# Substitutions in a minibinder against a Mycobacteriales peptidase M15C protein

The target is a peptidase M15C domain-containing protein from Mycobacteriales.

Target sequence: MTENGWPQVGRAACVNPVVPGTDGARPEVRAGDAATILIAWCAWWHVNVRAIDTYWPRDYWGWSATNDVWNSNHLSGTAVDLNASELPWQRWTMSDDEIAVIEHGLRLFEGTIFWGGHWDRVDQMHSQLALPEGDSRIGEFAERLNNGHLGIYGPPPAEADNDPLWDAVVDQLRGTA

Starting minibinder sequence: MRRLYRARDEFLARLAGQGYRREYVIGLRRMINEMYRAIERQAREQGIDPDEVDVPPEDIMEKFRKRLRLHIRQWRALE

Predicted complex (target, then binder):
């Protein structure tokens, strides 16, 4: 059992789907409802907090076969580190606005996600499942996400969906408005 | 970058009058600022003065458009 109540797993129990909205970001996570929730969290973070696909080599990861911390949730495939190049361990580098966005996201995820910024020894890059294996809220929330909750999963965004805000931002930045 | 900062400021001022949710506006402002940092970084890597960049490079703009479209969809889903 890792810290959050999930059994340690090997790579074969993990998947690495592309995080929606990214240019191919594929953190490795525990298959099933864990992946559904964690990949959705990565997608929400990518859109609302910071892009996760801007570094080469990549500065995100999930599952690991070994860890210096014996009960690390990375060993059970239930944790991800995001933006590691910019978010040093044990140091606050995020703004109050960025933290407020993360806090809002945590509320939208209804207690299924714990963020390492809330630890006494702050780890801003770290997010993990907050609920143990077998908690019914895991399966219930994952099903809602798969059915379109929060707008994260679903068909690719339609061509120009005619949102005036989207068009206005693009035109203004290109200098054509 | 001067033109781009003016465009951002004009856009954010326009949003202030339209009743968007606070967290939505914060996220959008951060996304634009992150794109601008990427533009400055790319310019410096290429030996270009960032002050001379008036239009976002297409690769950076395309990543921004992808994120913006999803940002809008996600926040609409809350309503």
């Amino acid at each position: 059992m890792t810290e959050n109540g999930w059994p340690q797993v090997g790579r074969a129990a993990c998947v690495n789907p592309v995080v929606p909205g990214t240019d191919g970001a594929r953190p490795e996570v525990r298959a099933g409802d864990a992946a559904t929730i964690l990949i959705a969290w990565c997608a929400w973070w990518h859109v609302n907090v910071r892009a996760i696909d801007t570094y080469w080599p990549r500065d995100y990861w999930g599952w690991s076969a070994t860890n210096d911390v014996w009960n690390s949730n990375h060993l059970s495939g239930t944790a991800v580190d995001l933006n590691a190049s910019e978010l040093p361990w044990q140091r606050w580098t995020m703004s109050d606005d960025e933290i407020a966005v993360i806090e809002h996201g945590l509320r939208l995820f209804e207690g299924t996600i714990f963020w390492g910024g809330h630890w006494d020894r702050v780890d801003q890059m770290h997010s993990q499942l907050a609920l143990p294996e077998g908690d019914s809220r895991i399966g219930e929330f994952a099903e809602r996400l798969n059915n379109g909750h929060l707008g994260i999963y679903g068909p690719p965004p339609a061509e120009a969906d005619n949102d005036p805000l989207w068009d206005a931002v693009v035109d203004q930045l290109r200098g054509t408005a | 970058m001067r033109r781009l900062y003016r465009a951002r400021d004009e856009f954010l001022a326009r949003l202030a009058g339209q009743g968007y949710r606070r967290e939505y506006v914060i996220g959008l402002r951060r996304m634009i600022n992150e794109m601008y940092r990427a533009i400055e970084r790319q310019a410096r890597e290429q030996g270009i003065d960032p002050d001379e960049v008036d239009v976002p490079p297409e690769d950076i703009m395309e990543k921004f458009r992808k994120r913006l479209r999803l940002h809008i969809r996600q926040w609409r889903a809350l309503e």

Every structure here, and every judgment of whether a substitution helps, hurts or preserves binding, is computed rather than measured.

1. What does F11L, in the binder's first helix, do? The mutant is more likely to bind than the starting design, by the model, and becomes the current lead. Phenylalanine lies against the target's L165, A168 and V169, whereas leucine keeps V169 and meets Q172 and L173 further along that helix. The binder's L28 and I32 also come into contact with this patch, so the smaller side chain may let its neighbors settle differently.

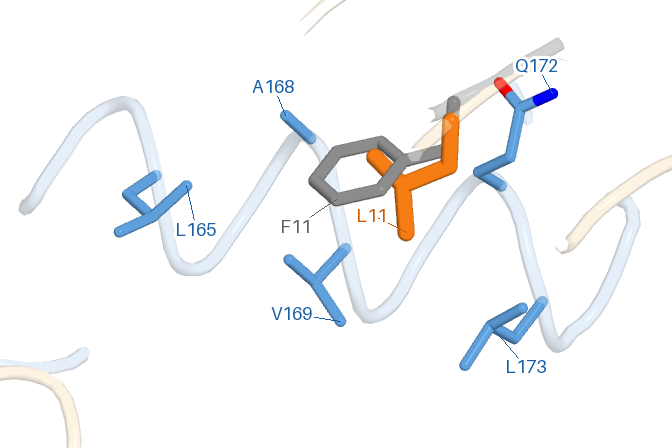
F11L beside target residues L165, A168, V169, Q172 and L173, with the old side chain gray, the new one orange and the target blue. Throughout, dashed lines are the polar contacts of just the one model drawn; the description keeps to bonds found in a majority of the models.

2. What happens when L68E puts a charge in the binder's third helix? Binding becomes far less likely in the model, and the current lead keeps L68. That leucine rests on the target's W166 and V169. The mutant cannot be placed reliably, so its contacts are unknown, but burying a carboxylate against two nonpolar side chains would plausibly be costly.

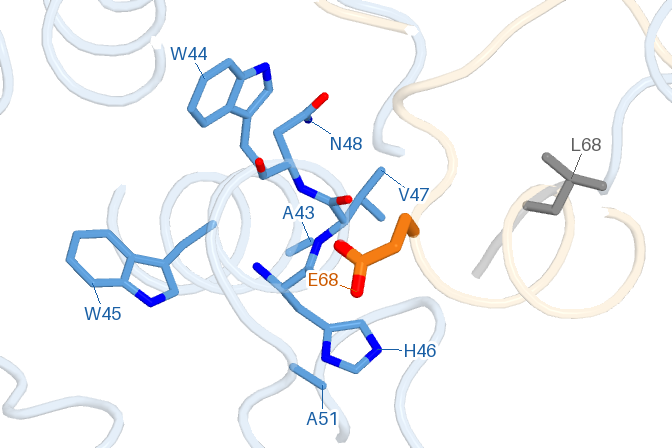
The L68E mutant laid onto the current lead's pose, with target residues A43 through N48 and A51.

3. Does reversing a charge in the first helix with E10R matter? The predicted chance of binding hardly moves, so E10 stays. Glutamate forms a hydrogen bond with the target's Q172, while arginine only grazes it. That bond appears to be dispensable.

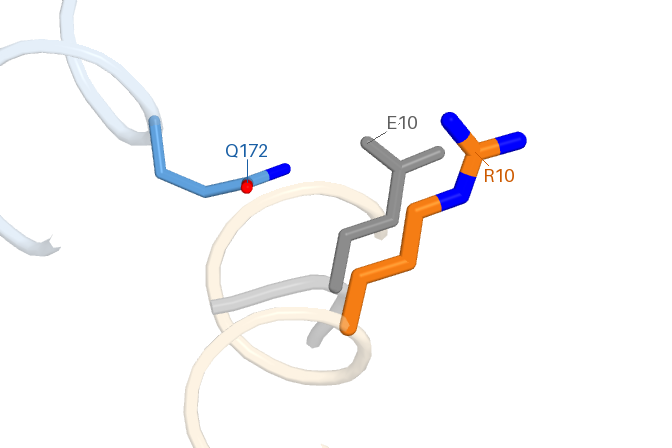
E10R next to the target's Q172.

4. How does R30L, in the binder's second helix, fare? By the model, this mutant is far more likely to bind, and it takes over as the current lead. Arginine makes a salt bridge with the target's E98, but it also sits near the target's R50, another positive charge. Leucine gives up the bridge and nestles against the target's D97, E98 and V101. Relief from repulsion and added packing probably outweigh the lost ion pair, since even acidic residues have carbon atoms for a leucine to rest on.

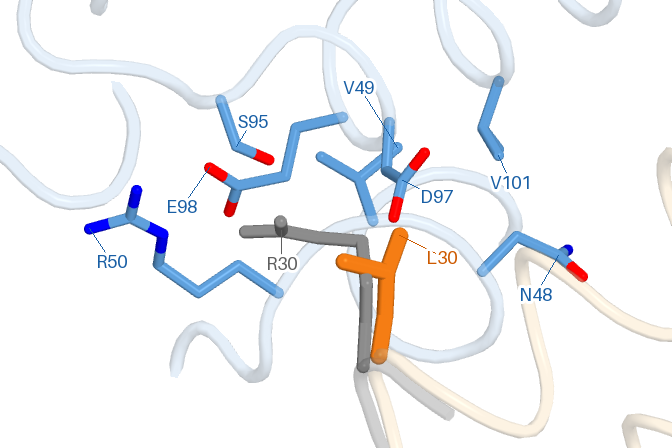
R30L among target residues including R50, D97, E98 and V101.

5. What about an acid at the same position, L30E? The model finds it less likely to bind, and leucine is retained. The packing against the target's D97, E98 and V101 disappears, and the new negative charge lands near E98. With both R50 and E98 on this part of the target, either charge on the binder meets a like one, which may be why the neutral side chain does best of the three.

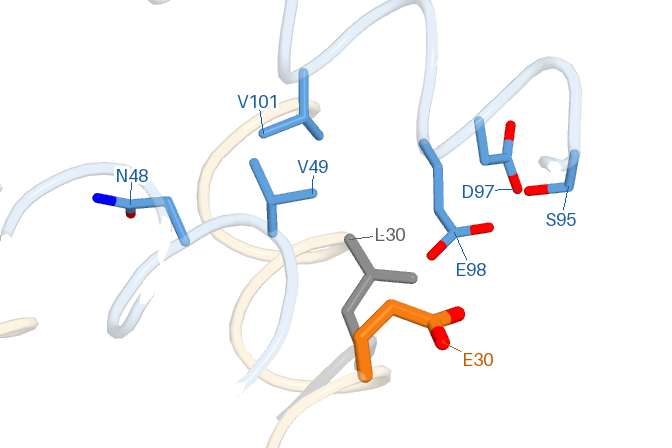
L30E with target residues including D97, E98 and V101.

6. Does K63E, a charge reversal in the third helix, shift the prediction? The mutant is about as likely to bind as the current lead, which stands. Lysine only brushes the target's D23 in this structure, and glutamate finds no lasting partner. There seems to be little interaction here to lose.

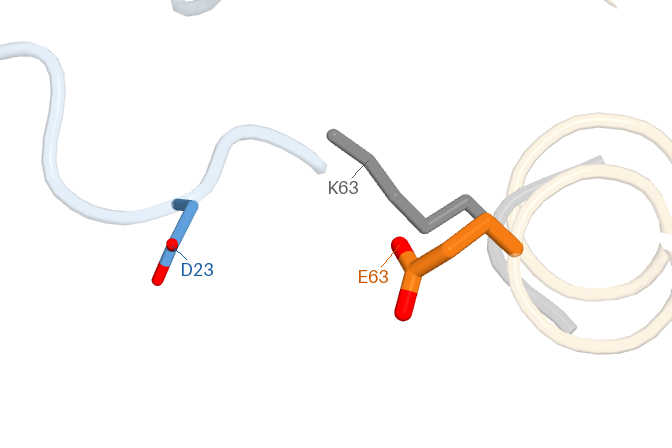
K63E near the target's D23.

7. What comes of Q74R, toward the end of the third helix? The modelled likelihood of binding falls sharply, and the substitution is dropped. Glutamine hydrogen-bonds to the target's N48. Arginine instead bonds to the backbone of the target's A43 and lies against V47 and I152, while the binder's R73 loses its packing on the target's G151. The new contacts look respectable, but they put a long, charged side chain in largely nonpolar surroundings, probably at the price of shedding water.

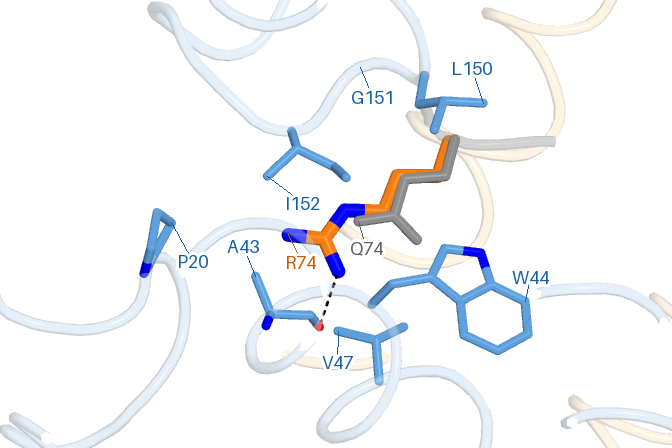
Q74R among target residues including A43, V47, G151 and I152.

8. And R65L, earlier in the same helix? This mutant is predicted to be more likely to bind and becomes the current lead. Both side chains lean on the target's W166, but arginine also brings its charge close to the target's R174. Leucine preserves the contact with the aromatic ring and presumably gains by removing that repulsion.

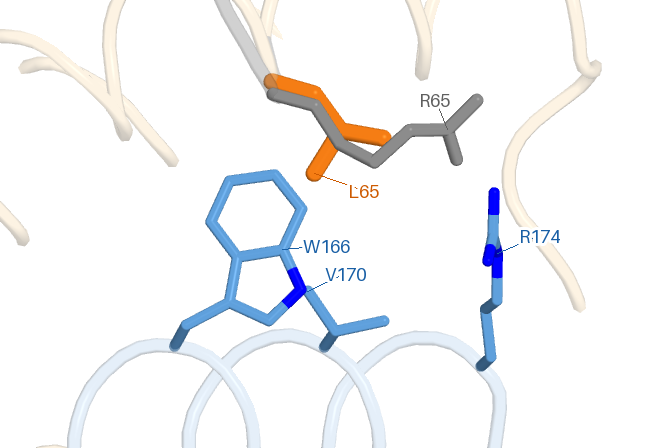
R65L with the target's W166, V170 and R174.

9. Back at binder position 74, how does Q74I compare? Binding is more likely, by the model, and the substitution is carried forward. In the current lead, glutamine touches the target's V47 and I152 and hydrogen-bonds to N48. Isoleucine forgoes that bond and fits against the target's W44 and I152. Taken with the arginine result, this suggests a site that prefers a compact hydrophobic group to a polar or charged one.

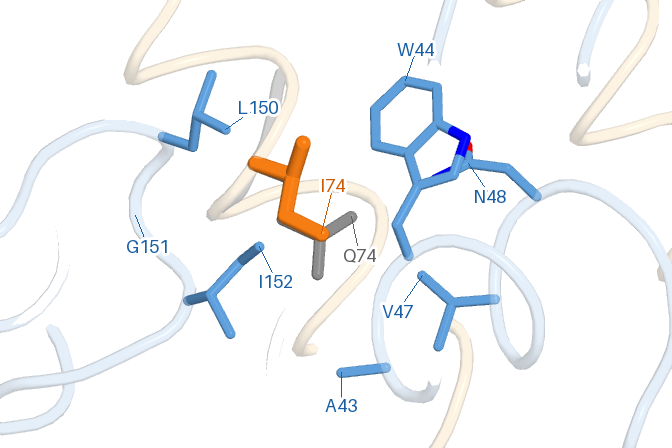
Q74I among target residues including W44, V47, N48 and I152.

10. What is the effect of I72H, also in the third helix? The model sees no real difference, and I72 remains. Isoleucine contacts the target's D163, L165 and W166, and histidine holds on to the last two. Its ring apparently covers enough of the same nonpolar surface to stand in.

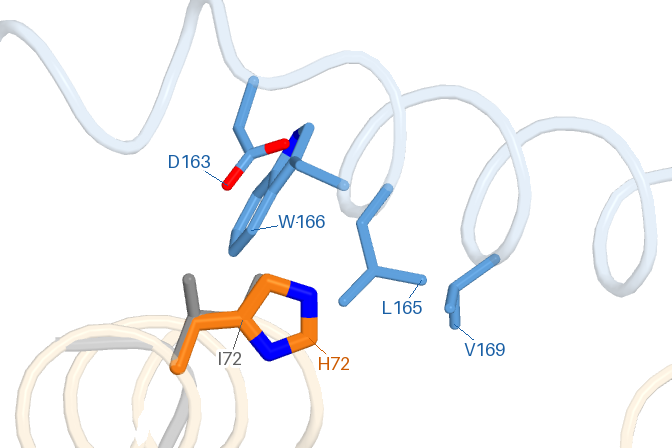
I72H beside the target's D163, L165, W166 and V169.

11. Does E23L, near the start of the second helix, change anything? The computed prospects for binding are much the same, so the current lead is unchanged. Glutamate rests against the target's H104, and leucine touches both H104 and A100. Meanwhile the binder's I26 loses contact with the target's V101, so gains and losses may cancel.

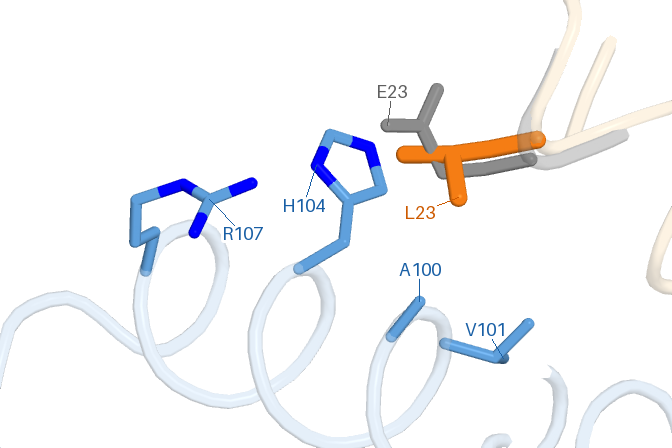
E23L with the target's A100, V101, H104 and R107.

12. What does a hydroxyl in the first helix do, through A7S? It leaves the design about equally likely to bind in the model and is not adopted. Alanine sits against the target's Q172, with a backbone hydrogen bond between them. Serine keeps the contact without the bond, which suggests that little depends on it.

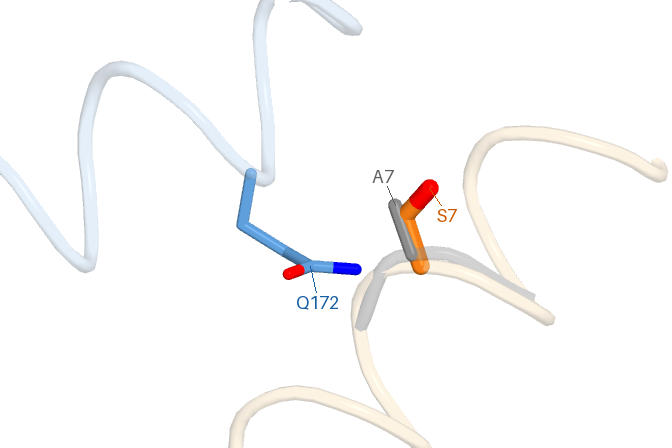
A7S next to the target's Q172.

13. What if E23D shortens the acid in the second helix by one carbon? The mutant comes out less likely to bind, by the model, and E23 stays. Aspartate keeps glutamate's contact with the target's H104 and even adds a hydrogen bond to it, while the binder's K63 gains one to the backbone of the target's D53. These contacts do not explain the decline, and they show that extra hydrogen bonds need not mean a better prediction.

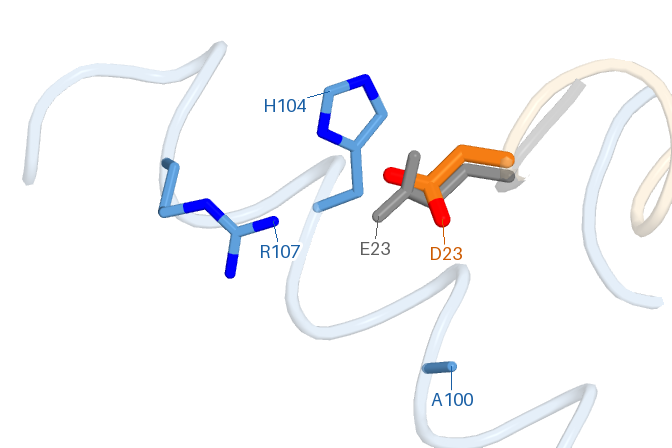
E23D with the target's A100, H104 and R107.

14. How does the first helix respond to a bulkier residue, A7H? The predicted likelihood of binding holds level, and the current lead keeps alanine. Histidine retains alanine's contacts with the target's Q172 and adds a hydrogen bond to that residue's backbone. However, the binder's R3 loses its bonds to the backbone of the target's Q172 and L173, so one polar contact may simply be replacing others.

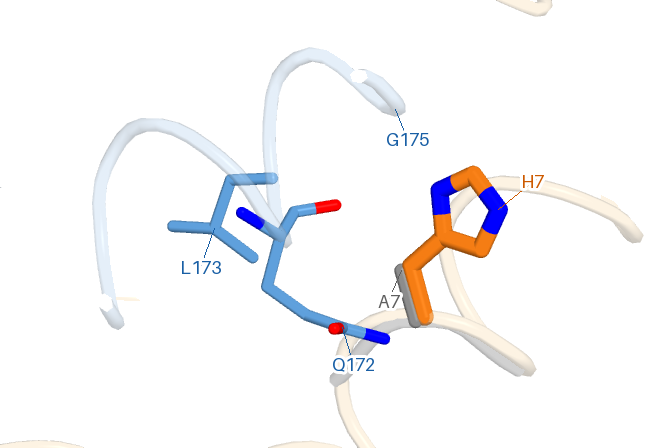
A7H beside the target's Q172, L173 and G175.

15. Does removing a hydroxyl from the second helix with Y36F make a difference? By the model, binding is neither more nor less likely to any clear degree, and Y36 is kept. Tyrosine scarcely reaches the target's L173, whereas phenylalanine settles against it, as do the binder's M35 and P56. Further packing around this target leucine seems to buy little.

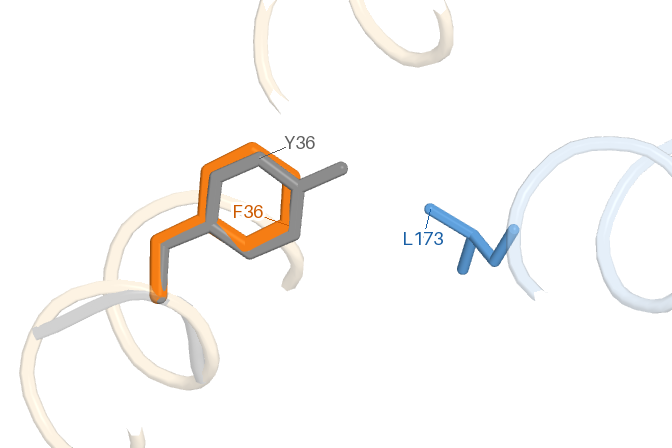
Y36F next to the target's L173.

16. What about P56V, in the loop before the third helix? This mutant is about as likely to bind as the current lead in the model, and it is set aside. Proline and valine both make only glancing contact with the target's L173. Some contacts shift elsewhere, but the position itself looks peripheral.

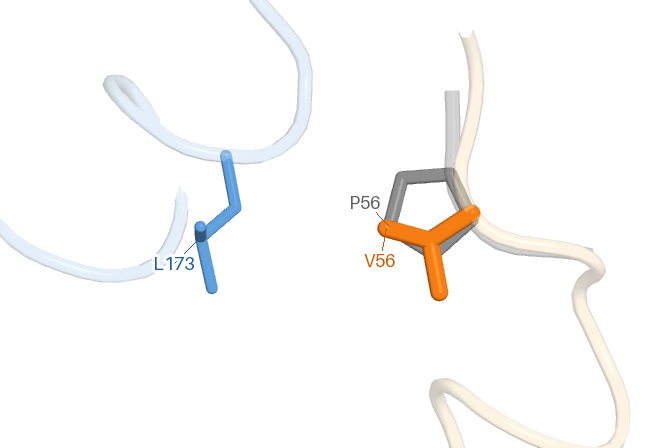
P56V near the target's L173.

17. What follows when E10Q swaps an acid for an amide in the first helix? The modelled chance of binding is essentially unchanged, and glutamate stays. Both side chains hydrogen-bond to the target's Q172. With negative, positive and neutral residues each performing comparably, charge seems unimportant at binder position 10.

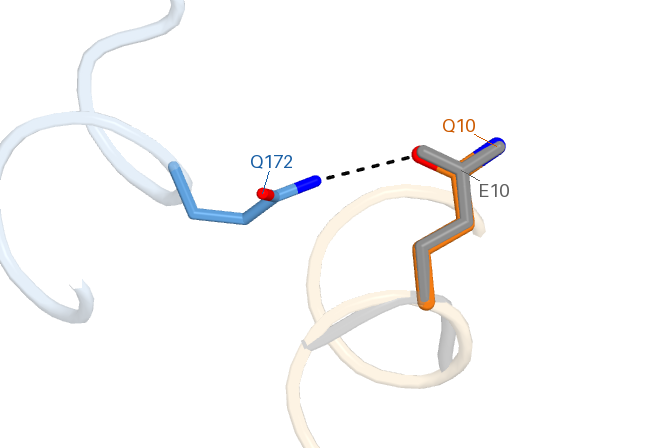
E10Q beside the target's Q172.

18. How does Y24M, in the second helix, turn out? The model makes this mutant more likely to bind, and it becomes the current lead. Tyrosine and methionine both lie against the target's L165, so the direct contact does not account for the gain. Elsewhere, the binder's L11, M31 and R73 pick up contacts with the target's A168, V47 and P156, respectively, though R73 loses a hydrogen bond to the backbone of the target's P155. A slimmer, more flexible side chain may allow a closer overall fit.

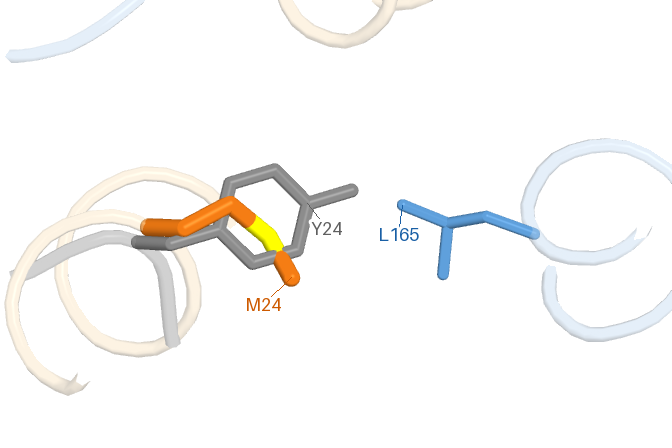
Y24M against the target's L165.

The best design overall carries F11L, Y24M, R30L, R65L and Q74I, and by the model it is far more likely to bind than the starting design.

Final sequence: MRRLYRARDELLARLAGQGYRREMVIGLRLMINEMYRAIERQAREQGIDPDEVDVPPEDIMEKFLKRLRLHIRIWRALE

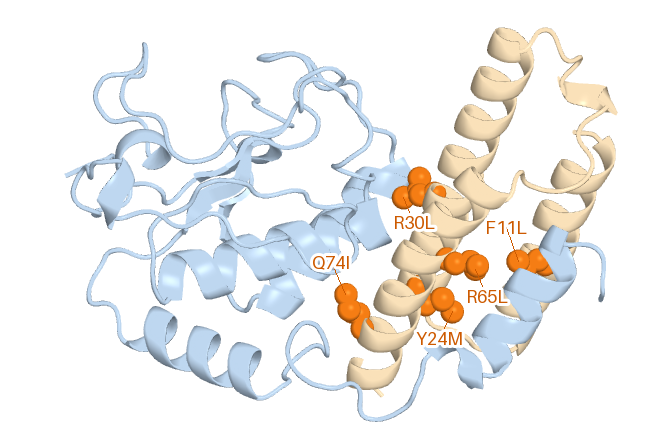
The final complex, with the target pale blue, the binder pale orange and the side chains that differ from the start shown as orange spheres.

What does this target want from a binder? The predictions favor nonpolar side chains along the target helix that carries L165, W166 and V169. The binder supplies L11, M24, L65 and L68 there, supported by F64 and I72. Bulk alone is not rewarded, since leucine at position 11 and methionine at 24 each outperform an aromatic residue. Two other sites also favor aliphatic groups: leucine at binder position 30, against the target's D97 and E98, gives the largest predicted gain, and isoleucine at 74 suits the target's W44 and I152.

Polar contacts surround this packing in the final model. The binder's H71 and W75 hydrogen-bond to the target's N48, and the binder's E58 and R76 pair with the target's R174 and D163, although no mutant tests these. Binder positions 7, 10, 36, 56, 63 and 72 tolerate the substitutions tried, and position 23 accepts glutamate or leucine but fares worse with aspartate.

Above all, the predictions argue against misplaced charge on the binder: glutamate at 68 or arginine at 74, where the target is largely nonpolar, arginine at 65 near the target's R174, and either charge at 30, close to the target's R50 and E98.